The target is a eukaryotic subunit of the trafficking protein particle complex, with this sequence: MEKINAELFTLTYGSTVRQLLIDNEENVDAVNVQLDKMGYNIGIRLVDEFLAKSSGARCRDFKEAAEMIAKHGLKMFLGVTASVSNWNADNTECSLIMDDNPMVDFVELPEQYSNLSYCNMLCGVFRGALEMVNMRVECWYVRDLLRGDDVFEMRLKLLEVTAESYNDED

The starting design is a 67-residue helical minibinder: ESIIEKILKFLESDEEDDFRRFIEELRKEVKKYDDEEVALFDFLLEDIEDNPDILRTLAEQIEDYFR

Here is the predicted structure of the unmutated complex.
């Protein structure tokens, strides 16, 4: 993405967040939920582009899905890559760690919005996209550059693998 | 004419129809790039294109940032 398009994206996303704060009378928790919901609906639509650009490969398990998101999904949609780490013993929960995120390049959050998950739309995007490939997940940030952390760290937790036993070939 | 010049020109208008044309021109410019990175941006624009409050906020932020 050219530099000017990245700035326009950043301003567009910021305008969305700002207006959601106004519309919800600065109820940060409600804004976080709305950002997640917007991302969920976008993620459902992005799944076709993601699969087409990743050579149509289906991920066989959650670990493959997390690696695909970190290496290809984030590159496709934000032009960055993440590392995958901090796996739990059952390989059902991990971290996506990003050193860089263009969504926040020009953003400083006032103290009153410290509980705002500014990039929560991205959590929604992955939740919606993964649900369309039969993986119901929970996504949330545990480290956030806008709160003074040194990276963005998103936890990704598999709650359920759905639909496979119902949509098999009759 | 750059996409910023087009945007600033639309922002000088007071008519609500110009906001719809503004978002249409922005989506058109975004789609010129054969680049997967624009899909998220384009879908975000699609979701806000009928929300005049968000579009007004965006117009104000573009004007402040680029002027």
């Amino acid at each position: 993405m050219e530099k000017i398009n990245a700035e326009l994206f950043t301003l567009t996303y910021g305008s969305t967040v700002r207006q959601l704060l106004i519309d919800n009378e600065e109820n940060v928790d409600a804004v976080n939920v709305q950002l997640d919901k917007m991302g969920y609906n976008i993620g459902i639509r992005l799944v076709d582009e993601f699969l087409a650009k990743s050579s149509g490969a289906r991920c066989r398990d959650f670990k493959e899905a997390a690696e695909m998101i970190a290496k290809h999904g984030l590159k496709m949609f934000l032009g960055v890559t993440a590392s995958v780490s901090n796996w739990n013993a059952d390989n059902t929960e991990c971290s996506l760690i990003m050193d860089d995120n263009p969504m926040v390049d020009f953003v400083e959050l006032p103290e009153q919005y410290s509980n705002l998950s500014y990039c929560n739309m991205l959590c929604g995007v992955f939740r919606g996209a993964l649900e369309m490939v039969n993986m119901r997940v929970e996504c949330w940030y545990v480290r956030d550059l806008l709160r003074g952390d040194d990276v963005f760290e998103m936890r990704l937790k598999l709650l359920e693998v759905t639909a496979e036993s119902y949509n098999d070939e009759d | 004419e750059s996409i910023i010049e087009k945007i600033l020109k639309f922002l000088e208008s007071d008519e609500e129809d110009d906001f719809r044309r503004f978002i249409e021109e922005l989506r058109k410019e975004v789609k010129k790039y054969d680049d997967e990175e624009v899909a998220l941006f384009d879908f975000l624009l699609e979701d806000i294109e009928d929300n005049p409050d968000i579009l007004r906020t965006l117009a104000e932020q573009i004007e402040d940032y680029f002027r």

The site is largely helical. Near the target's N-terminus, Leu8, Phe9, Leu11 and Thr12 form a mostly nonpolar strip, bordered by Glu7, Ser15, Arg18 and Gln19. Nearby lie its Ile42, Arg45 and Leu46, and a stretch around Met76. The binder meets this surface mainly with its third and fourth helices. Every structure and effect described here is computed by a predictive model, not measured. Each variant is made from the best design so far and compared with it, and all mutations are in the binder.

With glutamine in place of Glu36 and tryptophan in place of Phe43, the model expects binding to fall. Loop residue 36 stays against the target's Met76 but leaves its Lys53. Trp43, in helix 3, keeps the contacts with target Ile42, Arg45 and Leu46 and adds a hydrogen bond to Glu49, yet the binder's Glu46 loses its salt bridge to Arg45. Either mutation could be responsible.

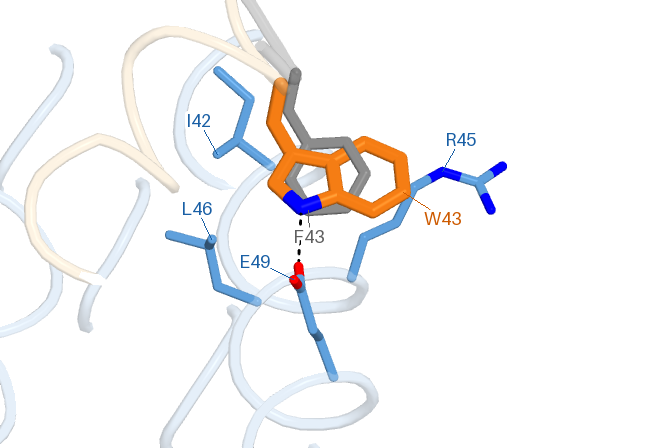
Tryptophan in place of Phe43 beside target Ile42, Arg45, Leu46 and Glu49, with the old side chain gray, the new one orange and target residues blue. These views use one predicted model apiece and draw its polar contacts as dashes; the text goes by what most predictions agree on, which may be fewer bonds.

For the variant with isoleucine in place of both Tyr33 and Phe41, the predicted strength of binding shrinks. In the loop, Tyr33 rests on the target's Glu2 and Asn5, whereas Ile33 only grazes Asn5. Ile41, in helix 3, still meets target Leu8, Phe9 and Thr12. The smaller side chains may cover this surface less fully than the rings.

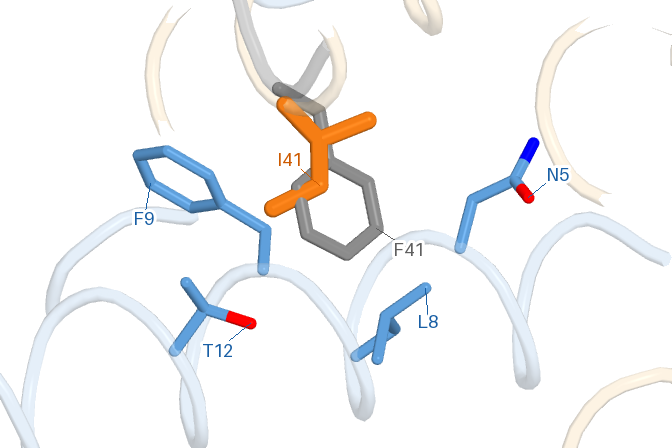
Isoleucine in place of Phe41, with target Asn5, Leu8, Phe9 and Thr12.

With glutamate in place of Asp47, computed affinity is higher. This helix 3 residue keeps its salt bridge to the target's Arg45 and now also lies against Met38, Asn41 and Ile42. The extra methylene probably lets it pack while still pairing its charge. The mutation is carried forward.

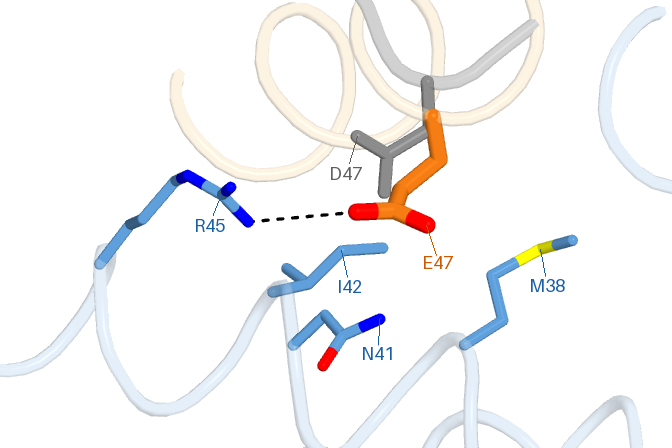
Glutamate in place of Asp47, with target Met38, Asn41, Ile42 and Arg45.

Bearing asparagine in place of Asp53 and isoleucine in place of Thr57, both in helix 4, the binder is predicted to bind less strongly. Asn53 stays on the target's Gln19 and removes a negative charge close to its Asp23. Ile57, however, cannot make threonine's hydrogen bond to Gln19, a loss that may outweigh the relief of repulsion.

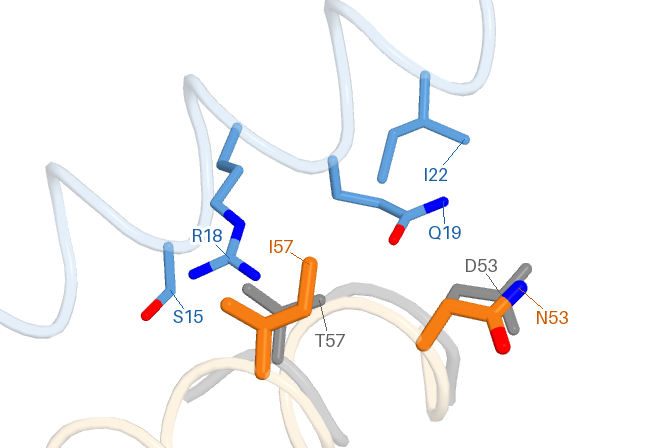
Isoleucine in place of Thr57 and asparagine in place of Asp53, with target Ser15, Arg18 and Gln19.

Glutamine in place of Val38, tyrosine in place of Glu46 and asparagine in place of Ile48 together appear to impair modelled binding severely. Within helix 3, Tyr46 leans on the target's Arg45 but gives up the salt bridge. Positions 38 and 48 have little target contact before or after, so making them polar may instead weaken the binder's own packing.

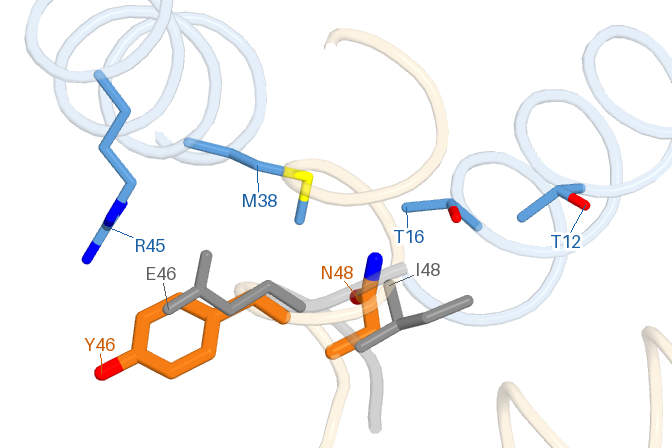
Asparagine in place of Ile48 and tyrosine in place of Glu46, with target Thr12, Thr16, Met38 and Arg45.

What happens with glutamate in place of Ile7 and tryptophan in place of Phe43 is that predicted binding goes down steeply. The model finds no reliable placement for the binder. Ile7, in helix 1, only brushes the target's Leu8, so a charge here may disturb the binder's core, though the tryptophan could share the blame.

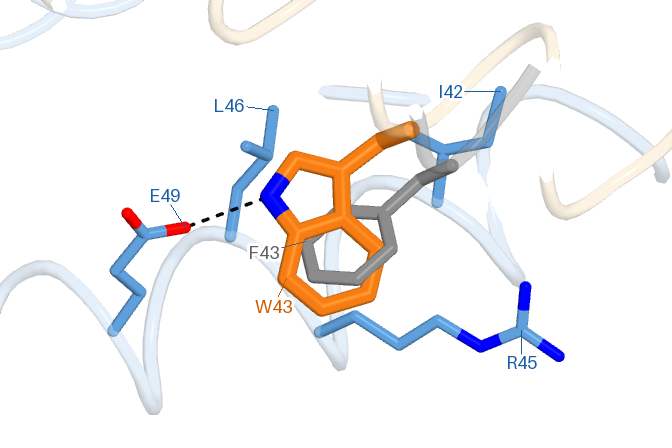
Tryptophan in place of Phe43, with target Ile42, Arg45, Leu46 and Glu49.

For serine in place of Leu58, the model expects binding to fall sharply. The leucine, in helix 4, sits against the target's Leu11, Thr12 and Ser15, and without it the complex cannot be modelled with confidence. A small polar side chain presumably leaves a gap where nonpolar bulk is needed.

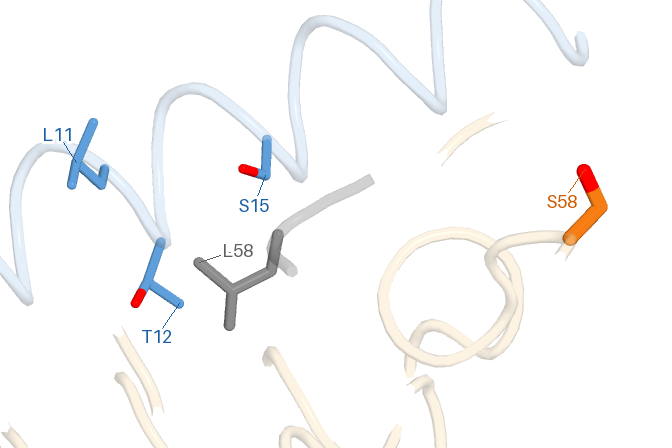
Serine in place of Leu58, laid onto the earlier design's pose, with target Leu11, Thr12 and Ser15.

For the variant with leucine in place of Phe43 and lysine in place of Tyr65, the predicted strength of binding grows. Leu43 covers target Ile42, Arg45 and Leu46 as the ring did. At the end of helix 4, Lys65 turns a hydrogen bond with the target's Glu7 into a salt bridge while still touching its Leu11. That charge pairing is a plausible source of the gain, although neither mutation is tested alone. Both are kept.

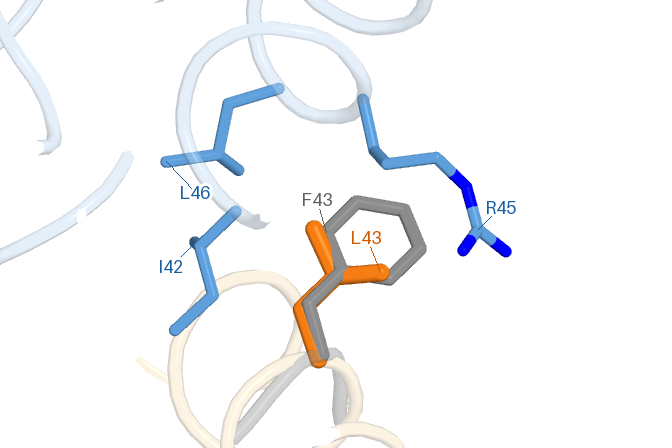
Leucine in place of Phe43, with target Ile42, Arg45 and Leu46.

With valine in place of Ile62, computed affinity is much lower. The isoleucine, in helix 4, presses on the target's Leu8, while valine scarcely reaches Leu8 or Leu11. Contacts with the target's N-terminus also shift, suggesting that a single carbon helps seat the whole binder.

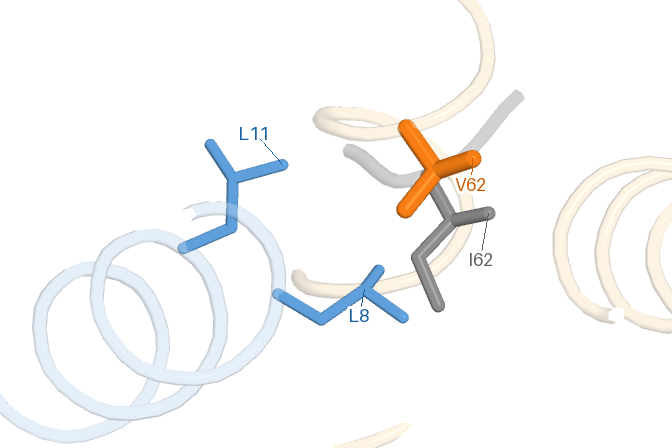
Valine in place of Ile62, with target Leu8 and Leu11.

Bearing phenylalanine in place of Glu29 and isoleucine in place of Glu37, the binder is predicted to bind far less strongly. Neither glutamate has much target contact. Phe29, in helix 2, now meets target Ile4 and Leu8, and Ile37, in helix 3, meets Asn5 and Phe9. Meanwhile the binder's Ile3 and Ile4 lose their hold on the target's Leu8, so the new packing may displace the old.

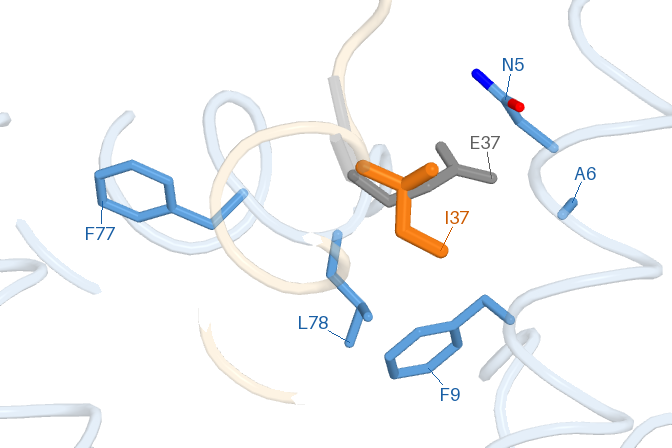
Isoleucine in place of Glu37, with target Asn5, Ala6, Phe9, Phe77 and Leu78.

Asparagine in place of Asp53, glutamate in place of Gln61 and tryptophan in place of Phe66 together appear to improve modelled binding. Along helix 4, Asn53 again removes the charge near target Asp23. Glu61 converts a glancing contact into a salt bridge with the target's Arg18 and packs against its Leu11. Trp66 adds target Leu8 to the existing contacts with Glu7 and Leu11. Their separate contributions are unknown, and all three are carried forward.

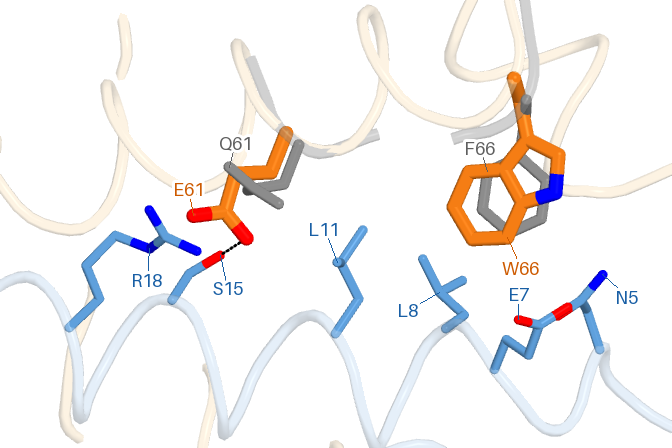
Tryptophan in place of Phe66 and glutamate in place of Gln61, with target Glu7, Leu8, Leu11 and Arg18.

What happens with isoleucine in place of Leu26, phenylalanine in place of Glu29 and serine in place of Val38 is that predicted binding goes down greatly. Ile26, in helix 2, loses a faint contact with target Leu8, and Ser38 just brushes the target's Met1 and Asn5. Phe29 reaches target Ile4 and Asn5, while the binder's Ile3, Ile4 and Val30 give up contacts in that region, again suggesting crowding.

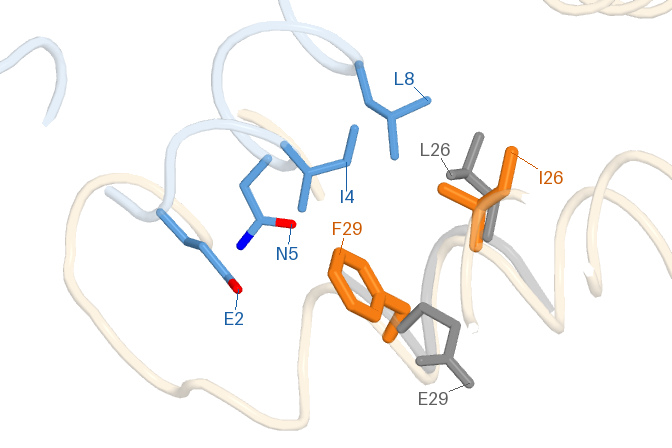
Phenylalanine in place of Glu29 and isoleucine in place of Leu26, with target Glu2, Ile4, Asn5 and Leu8.

With phenylalanine in place of Glu36, glutamine in place of Leu40 and phenylalanine in place of Leu43, the model expects binding to fall a long way. Phe36 spreads onto the target's Leu46, Glu49 and Phe50, and Phe43 keeps leucine's partners. Gln40, in helix 3, hydrogen-bonds to the backbone of target Phe77 but abandons Phe9 and Leu78. Putting a polar amide in this greasy spot may be the main cost.

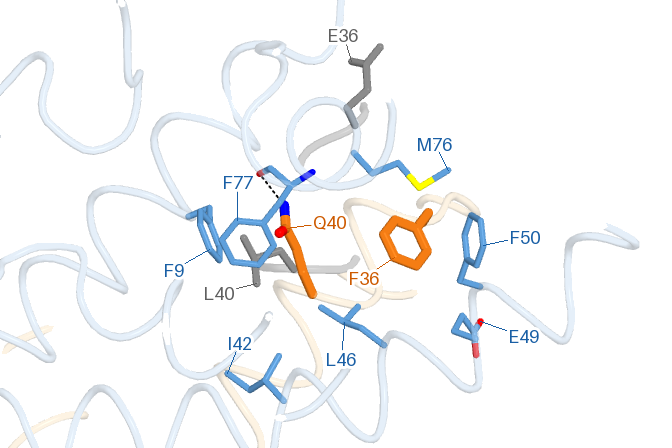
Glutamine in place of Leu40 and phenylalanine in place of Glu36, with target Phe9, Leu46, Glu49, Phe50, Met76 and Phe77.

For the variant with serine in place of both Tyr33 and Glu36, the predicted strength of binding shrinks. Ser33 trades packing on the target's Glu2, Lys3 and Ile4 for a hydrogen bond to Asn5. Ser36 only skims target Met76 and Gly79, where glutamate rested. The serines seem too short to fill this edge of the interface.

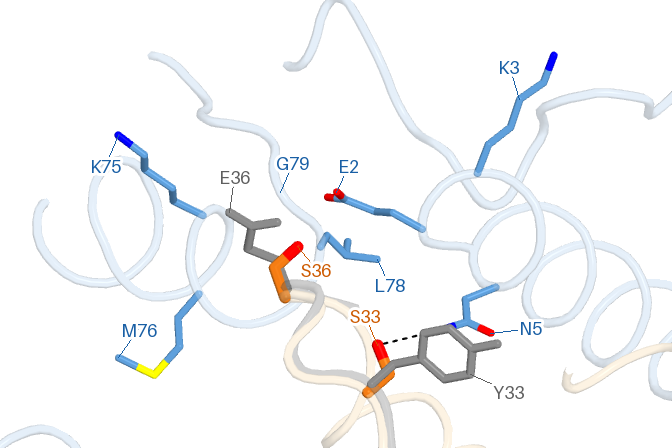
Serine in place of Glu36 and Tyr33, with target Glu2, Lys3, Asn5, Met76 and Gly79.

With phenylalanine in place of Glu29 and leucine in place of Ala39, computed affinity is much lower. Leu39, in helix 3, keeps alanine's contact with target Phe77 and adds Leu46 and Glu49. Phe29 once more lands on target Ile4 and Asn5 as the binder's Ile3, Ile4 and Val30 lose contacts. The recurring pattern points to Phe29, though it is never tried alone.

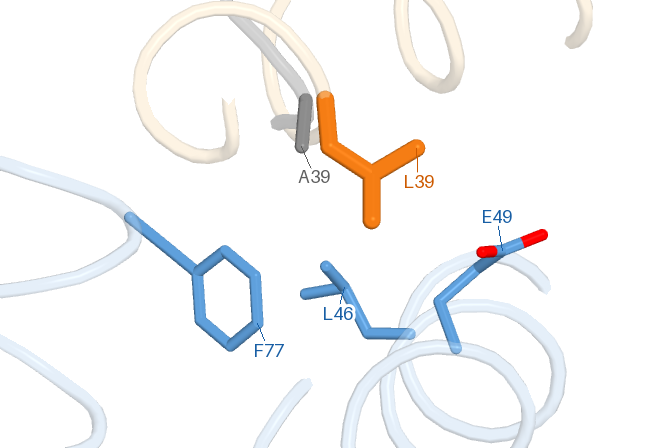
Leucine in place of Ala39, with target Leu46, Glu49 and Phe77.

Bearing only isoleucine in place of Glu37, the binder is predicted to bind with about the same strength. Glutamate grazes the target's Ile4 and Phe77, whereas isoleucine settles against Phe9 and Leu78. The contacts do not explain why this brings no gain, but the result casts further suspicion on Phe29 in their earlier pairing. Glu37 stays.

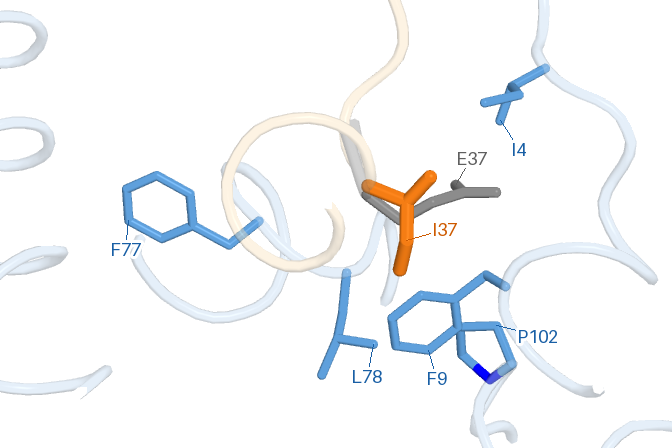
Isoleucine in place of Glu37, with target Ile4, Phe9, Phe77 and Leu78.

The best design overall carries Leu43, Glu47, Asn53, Glu61, Lys65 and Trp66. It has a confidently modelled interface and is predicted to bind far better than the starting design. Its sequence is: ESIIEKILKFLESDEEDDFRRFIEELRKEVKKYDDEEVALFDLLLEEIEDNPNILRTLAEEIEDKWR

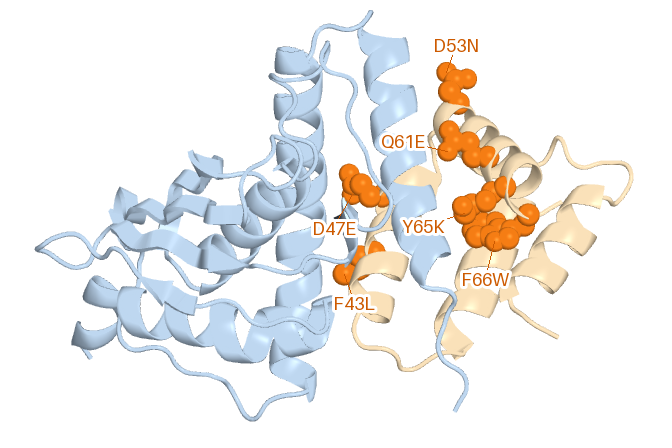
The whole final complex, with the target pale blue, the binder pale orange and side chains that differ from the start as orange spheres.

The predictions favor a binder that covers the target's Leu8, Phe9, Leu11 and Thr12 with well-fitted nonpolar side chains. Leu58 and Ile62 have the clearest support, and they work alongside Leu40, Phe41, Leu44 and Trp66, with Leu43 on the neighboring target helix. Around this center, the favored designs place complementary charges: Glu46 and Glu47 at the target's Arg45, Glu61 at its Arg18 and Lys65 at its Glu7. They also keep Thr57 hydrogen-bonded to target Gln19, a neutral residue at binder position 53, and Tyr33 over the target's N-terminus.

The predictions argue against shrinking binder residues 58 and 62. Less directly, since these mutations come in combination, they disfavor aromatic bulk at position 29, tryptophan at 43, and polar replacements for the binder's Ile7, Val38, Leu40 or Ile48. Added contacts seem to help only when the existing nonpolar packing stays in place.